Ranking variants of a minibinder against a putative glyoxalase relative

The starting design was a 74-residue minibinder that laid one strand along a strand of its target and rested a helix on the neighbouring surface. The target was a putative enzyme from Micrococcales related to lactoylglutathione lyase, or possibly one domain of it.

Target sequence: MLMERGRSTASIETRSALDASLRRYPSEDSISLQVRDLPASAAFYEKHLGFARQAGPPHAVVFDTTPAAFAVRAPLPGVDLDAVPQLGLGVGVWLHAPDAQGVHDALVADGVPITSAPVDGPFGRTFTFADPDGYQITLHSRA

Starting binder sequence: MEEIETFKLDENTSIQIIKYKKFILIIVENKKKGILIIPLKATPGLILKIKNEKLLEKMVKFWLEFFKKWFKNQ

A model of the two together, with the target as the first chain:
């Protein structure tokens, strides 16, 4: 009994189809936040963090961020965001902003709550703000 | 994704260092406060510090002192 350990998927036709698929959907990993007002939240991140949209499903806005795509999305079926006392508690994803202080000052000028004031440390200048749904987002200036 | 090393600092806090694409992910877990995920660009300087055990330990101790304050203030 001879079991072939699986052929390479690098045949000419297979590789060409894979290349086309990868080019249309460049990110395979994402972190998504369920938000109350999808257009408003997407505009918030575009305006304040400078995120650019990329291809994604119709119920989400997926941003062109690295190393994984940051996204906002409509709530999943059965989810009541108003029933959660603090959205996002227990997980912090720190985002890079080369001019963290400048972003901080612009957020303050627009009335966005700062939940942790800027501090300097091993990750550069670091601070936390609340997005429109109350998700706490931390920015740091270390490249 | 390649795990480089894990440091268990006390009963509540650990730091894991993972290579992911062109990034080094710093995963800080505190059993009471949750998990932080901090992607850093994998620069030559950072890679050098990670590859040298004495430099790595010094860097992780500096991170630990920062995160003790961070979690206390959250």
């Amino acid at each position: 009994m001879l079991m072939e350990r699986g052929r390479s998927t690098a045949s000419i036709e297979t590789r060409s189809a894979l290349d086309a698929s990868l080019r249309r959907y460049p990110s395979e990993d994402s972190i998504s936040l369920q938000v109350r007002d999808l257009p408003a939240s997407a505009a918030f991140y575009e305006k304040h963090l400078g995120f650019a949209r990329q291809a994604g499903p119709p119920h989400a806005v997926v941003f062109d961020t690295t190393p994984a795509a940051f996204a906002v999305r409509a709530p999943l079926p059965g989810v009541d965001l108003d029933a959660v006392p603090q959205l996002g508690l227990g997980v912090g994803v720190w985002l890079h902003a080369p001019d963290a202080q400048g972003v901080h000052d612009a957020l303050v000028a627009d009335g966005v709550p700062i939940t942790s004031a800027p501090v300097d440390g091993p990750f550069g200048r670091t601070f936390t703000f609340a997005d429109p749904d109350g998700y706490q987002i931390t920015l740091h200036s270390r490249a | 994704m390649e795990e480089i090393e894990t440091f268990k600092l006390d009963e509540n806090t650990s730091i894991q260092i993972i290579k992911y694409k062109k990034f080094i992910l710093i995963i800080v877990e505190n059993k009471k406060k949750g998990i932080l995920i901090i992607p850093l660009k994998a620069t030559p300087g950072l890679i050098l510090k990670i590859k040298n055990e004495k430099l790595l330990e010094k860097m992780v101790k500096f991170w630990l002192e920062f995160f003790k304050k961070w979690f206390k203030n959250q």

All structures and effects on binding here were computed rather than measured, with each verdict resting on how a structure prediction model judged the interface.

In the binder's fourth strand, I35 and I37 made backbone hydrogen bonds to target G90, G92 and W94, while L36, I38, P39 and L40 lay against target W94, F123, P67 and R142. From the binder's second helix, F62, W63, F66, F67 and W70 covered a patch around target W94, P122 and F123. A binder loop carrying Y20, K21 and F23 met the target near its E28, D29 and P67. Each round mutated the incumbent, the best design so far, and was compared with it.

Round 1 tried F23->E, and the variant ranked far lower. The binder's loop phenylalanine had rested against target T66 and P67, whereas the glutamate version could not be placed reliably on the target. A carboxylate is probably a poor substitute for a ring beside a nonpolar proline. The starting design remained the incumbent.

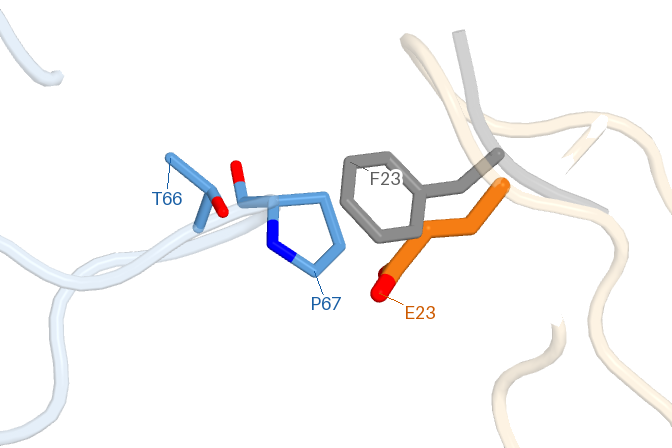
F23->E overlaid on the earlier pose, with the old side chain in gray, the new one in orange and target T66 and P67 in blue. Throughout, dashed lines are the polar contacts of just the one model drawn; the description keeps to bonds found in a majority of the models.

Round 2 combined L40->Q with F67->M and also ranked far lower. Binder L40 had touched target F123 and R142 from the fourth strand, and binder F67 had met target W94 and F123 from the helix. No dependable pose emerged. Both mutations plausibly weakened the nonpolar cover over target F123, but their effects could not be separated.

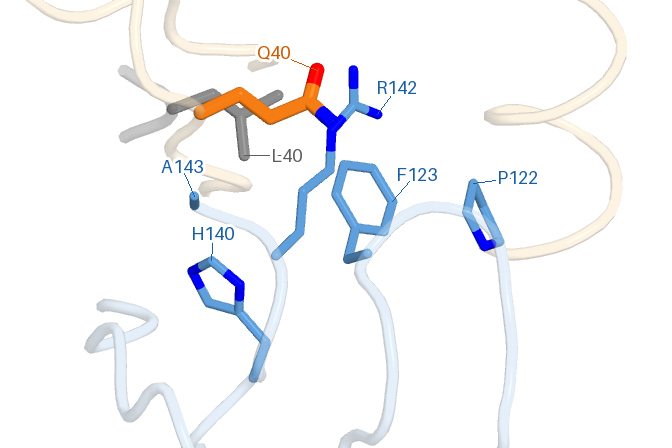
L40->Q overlaid on the earlier pose, near target P122, F123, H140 and R142.

In round 3, L64->Y ranked higher. This position in the binder's second helix had no persistent contact with the target as either leucine or tyrosine, so the contacts did not explain the gain. An effect on the binder's own fold was possible. The Y64 variant became the incumbent.

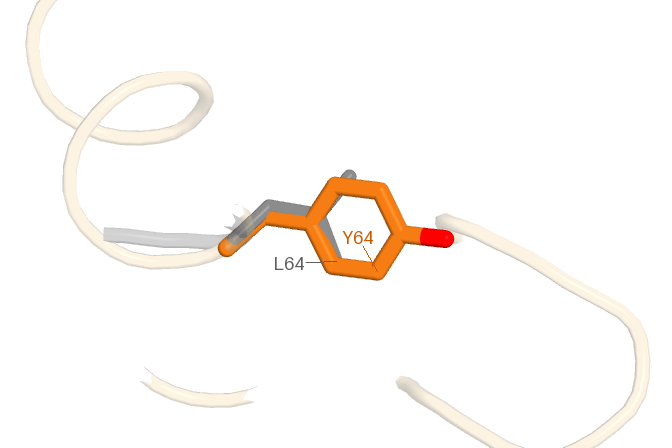
L64->Y, with no target residue near enough to be drawn.

G34->S, in round 4, ranked far below the incumbent. Binder G34 had only grazed target G90, just ahead of the paired stretch of the fourth strand, and with serine the binder's placement became uncertain. Glycine fits tight spaces and allows backbone angles that other residues resist, and either property may have mattered here.

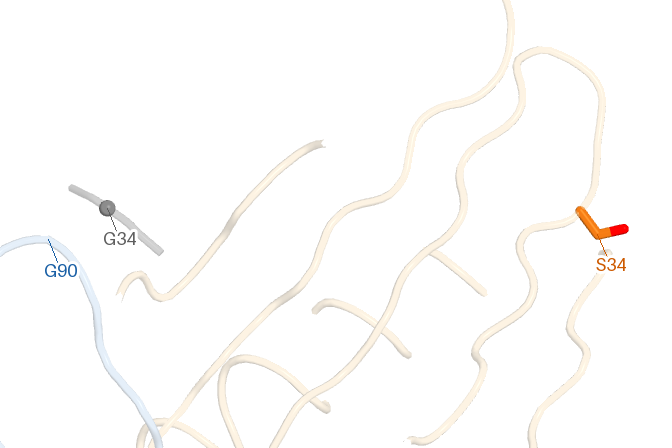
G34->S overlaid on the earlier pose, beside target G90.

Round 5 made W70->F, which ranked much lower. The tryptophan had reached from the binder's helix to target W94, T126 and T138, and the variant gave no trustworthy complex. Although phenylalanine is also aromatic, its smaller ring may have been unable to span that surface.

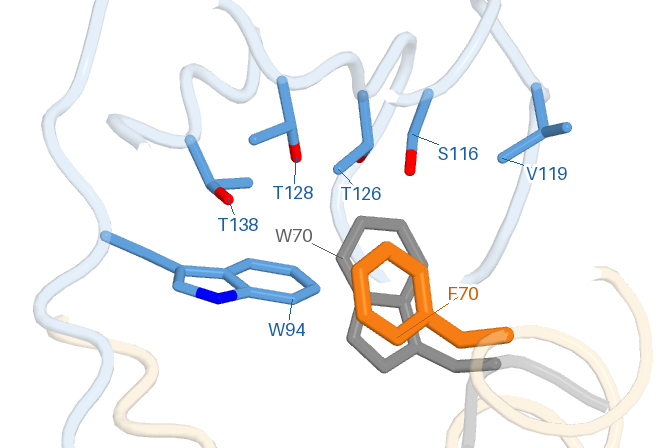
W70->F overlaid on the earlier pose, facing target W94, T126 and T138.

With I35->P in round 6, the design ranked far lower. The backbone of binder I35 had hydrogen bonded to target G90 and G92, and no convincing pose survived the mutation. Proline lacks an amide hydrogen and distorts strands, so it probably broke the pairing between the chains.

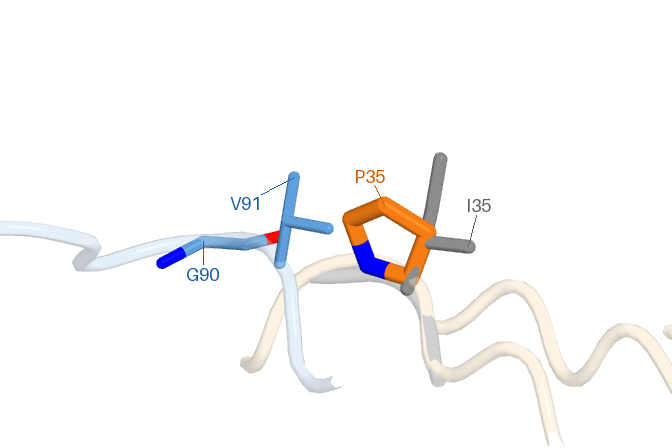
I35->P overlaid on the earlier pose, next to target G90 and V91.

Round 7 introduced L36->Q, and the variant ranked higher. In the binder's fourth strand, leucine had simply leaned on target W94. Glutamine kept that packing and added a hydrogen bond to the same residue, which may explain the gain, since tryptophan offers a polar group as well as a broad nonpolar face.

Contacts also shifted elsewhere. Binder E5 gained packing and a salt bridge with target R7, and binder F23 reached target A68. Binder Y20 let go of target D29 and P67, and binder K21 lost its hydrogen bond to the backbone of target P67. Q36 was carried forward with Y64.

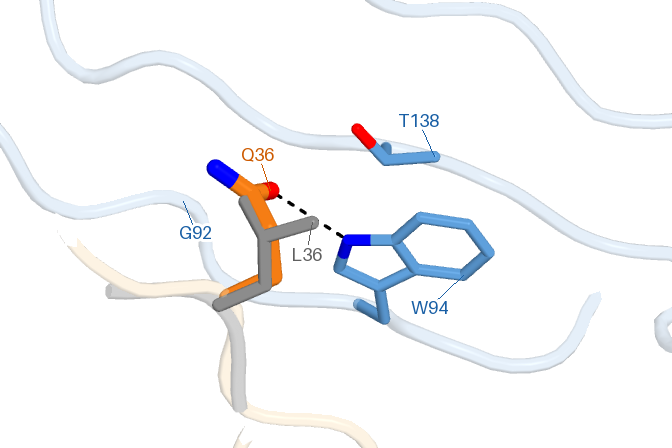
L36->Q with the old binder overlaid on the new pose, among target G92, W94 and T138.

Round 8, T6->H, left the ranking about the same. In the binder's first strand, both residues made a backbone hydrogen bond to target G6. Such a bond needs no particular side chain, which likely accounted for the tolerance. The incumbent kept T6.

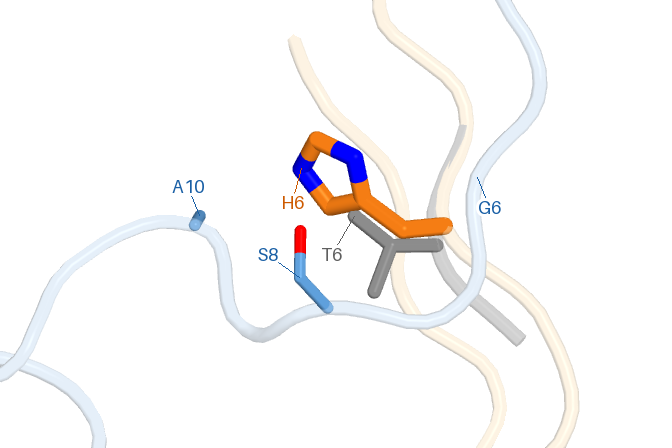
T6->H beside target G6, S8 and A10.

Round 9 paired K8->T with Y20->R, and together they ranked higher. Binder Y20 had by then no lasting target contact, whereas arginine in this loop formed a salt bridge with target D29. In the first strand, threonine gave up the backbone hydrogen bond that binder K8 had made to target E4, and binder E5 stopped packing against target R7. The new charge pair was an appealing explanation, but neither mutation was tested alone. Both entered the incumbent.

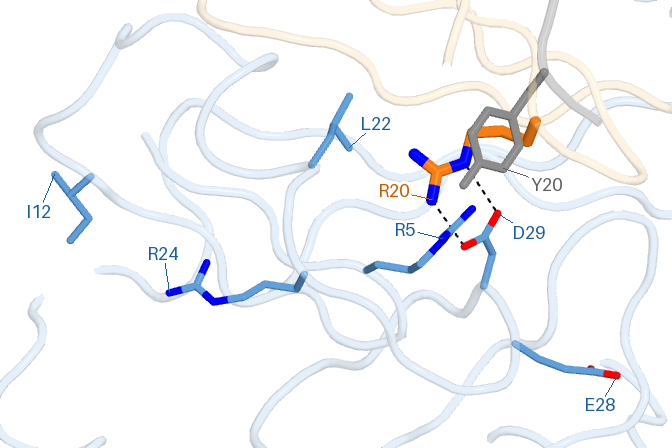
Y20->R with nearby target residues including R24, E28 and D29.

In round 10, E2->F ranked about level with the incumbent. The glutamate near the binder's amino terminus had made no consistent contact, while phenylalanine settled against target R7. An added contact at a presumably mobile chain end seemed to be worth little, and the mutation was not kept.

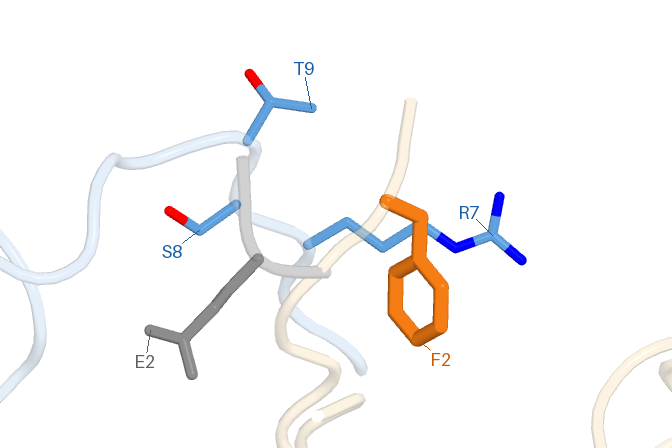
E2->F with the old binder overlaid on the new pose, near target R7, S8 and T9.

L40->Y ranked lower in round 11. Tyrosine retained the leucine's contacts with target F123 and R142 and extended to target H140. Meanwhile target F123 lost its contact with binder F66 and gained one with binder I26. The bulkier ring may have disturbed the way strand and helix shared that target side chain, so leucine stayed.

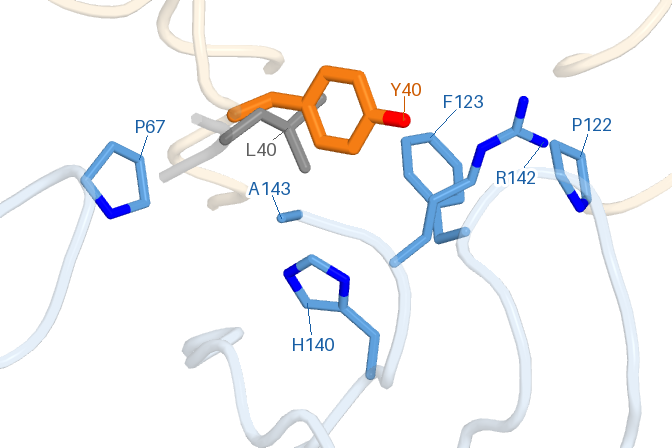
L40->Y among target residues including F123, H140 and R142.

Round 12 tested G34->I, which ranked far lower. Where the binder's glycine had brushed target G90, isoleucine left the complex without a reliable pose. A small polar residue and a larger nonpolar one had now fared alike, suggesting that the position needed glycine's size or flexibility.

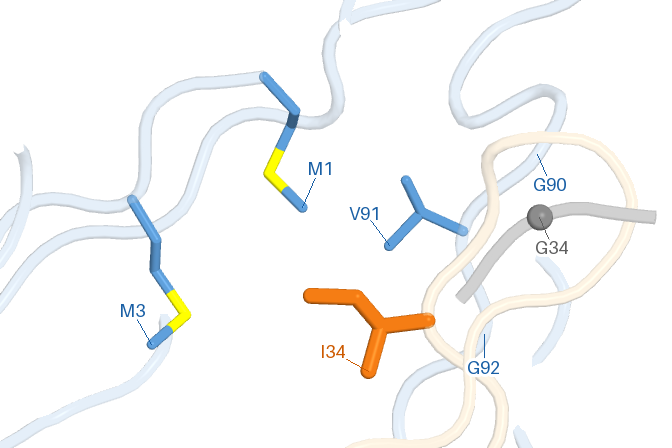
G34->I overlaid on the earlier pose, near target M1, M3, G90, V91 and G92.

Q74->R made no clear difference to the ranking in round 13. At the binder's carboxyl terminus, arginine preserved the hydrogen bond to target S116 and added one to target T128. Binder K21 gained a salt bridge with target E28, while binder I38 lost touch with target F123. These changes may have offset one another, or each may have mattered little. The incumbent retained Q74.

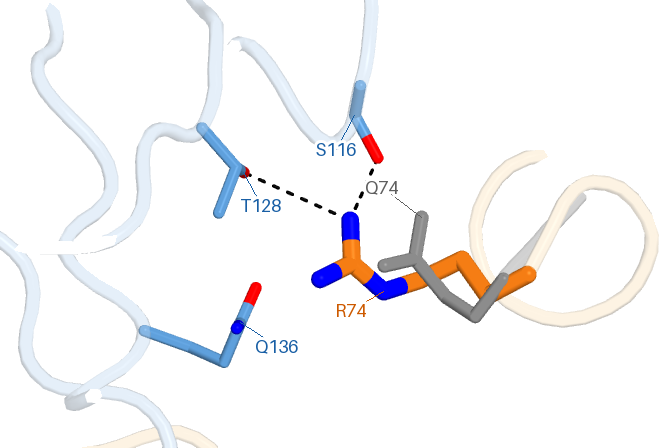
Q74->R beside target S116, T128 and Q136.

Round 14 made R20->T and ranked about the same. The salt bridge to target D29 disappeared, and the binder's threonine found no stable contact in its place. That argued against the bridge as the source of the gain in round 9, which could instead have come from K8->T or from removing the tyrosine. R20 stayed in the incumbent.

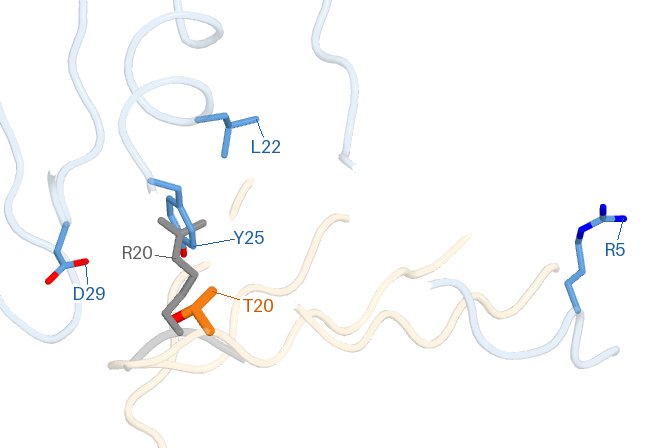
R20->T with target R5, L22, Y25 and D29.

In round 15, I35->N and W63->L together ranked far lower. Binder N35 kept the backbone hydrogen bonds to target G90 and G92 but lost the packing that isoleucine had made with target V91. Binder L63 still touched target P122 and F123, though with a smaller side chain, and binder K49 came close to the similarly charged target R142. Reduced nonpolar burial and charge repulsion could both have contributed, and neither mutation could be blamed alone.

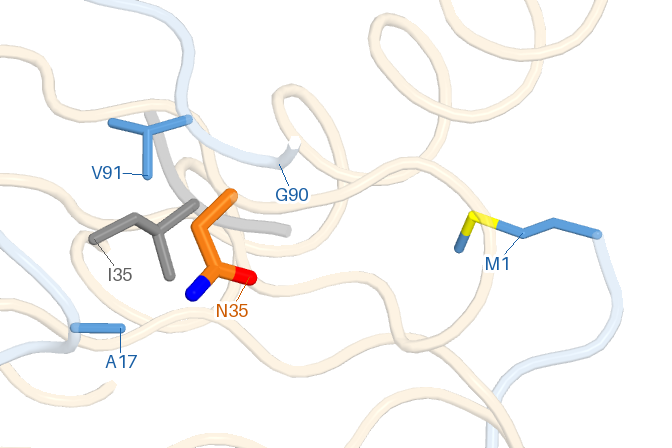
I35->N near target M1, A17, G90 and V91.

E29->A, in round 16, ranked on a par with the incumbent and was not adopted. The glutamate in the binder's third strand had only skimmed target R15, and alanine made no sustained contact. So marginal a charge pairing apparently contributed little.

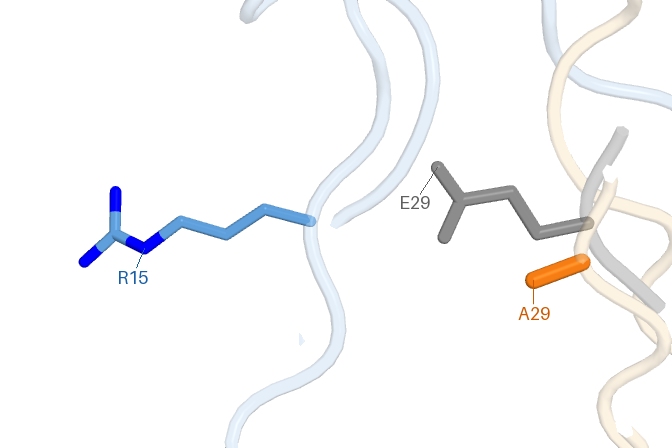
E29->A in the binder, beside target R15.

Round 17 tried R20->M, and the ranking was again essentially unchanged. The binder's methionine lay against target D29 in place of the salt bridge. With arginine, threonine and methionine all ranking alike, this loop position did not appear to need a positive charge. The incumbent stood.

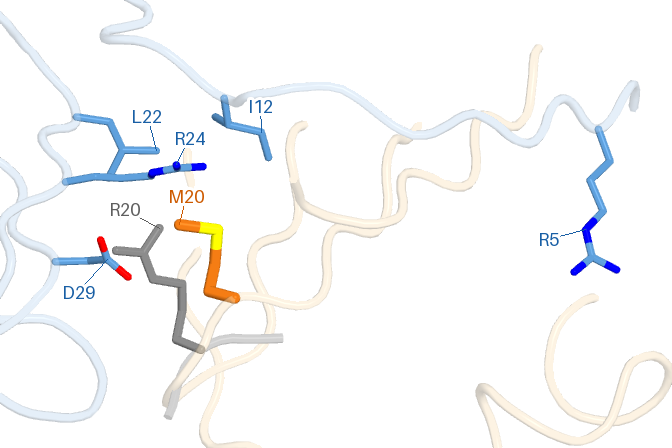
R20->M with target R5, I12, L22, R24 and D29.

The best design overall was the incumbent from round 9, carrying K8->T, Y20->R, L36->Q and L64->Y. It ranked far higher than the start, and its interface was predicted with confidence.

Final binder sequence: MEEIETFTLDENTSIQIIKRKKFILIIVENKKKGIQIIPLKATPGLILKIKNEKLLEKMVKFWYEFFKKWFKNQ

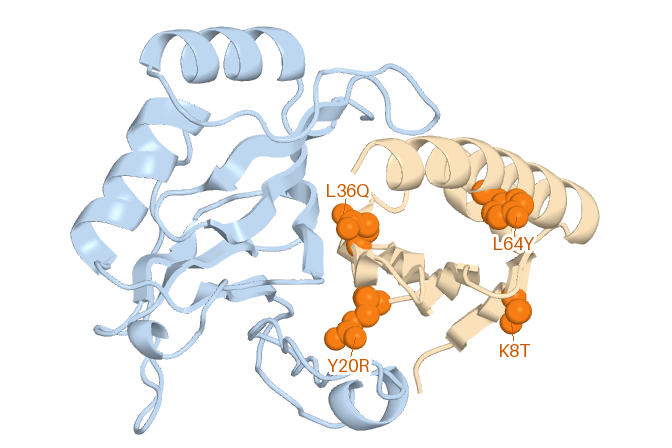
The whole final complex, with the target in pale blue, the binder in pale orange and the side chains that differ from the start as orange spheres.

Against this target, the predictions favored a binder strand paired through positions 35 and 37 with target G90, G92 and W94. Along that strand they preferred glycine at 34, isoleucine at 35, glutamine at 36 to both touch and hydrogen bond to target W94, and leucine over tyrosine at 40. They also favored phenylalanine at binder position 23 against target P67, and an aromatic helix face over target W94, P122 and F123. On that face, the preference for tryptophan at 70 was tested directly, whereas binder W63 and F67 were changed only alongside other residues. Tyrosine at binder position 64 helped without any lasting target contact.

The changes to avoid, by these predictions, were a side chain at binder position 34, proline in the paired strand, a negative charge at 23 and a smaller ring at 70. Binder positions 2, 6, 20, 29 and 74 tolerated the substitutions tried, and extra contacts at the chain ends brought no clear gain in predicted binding.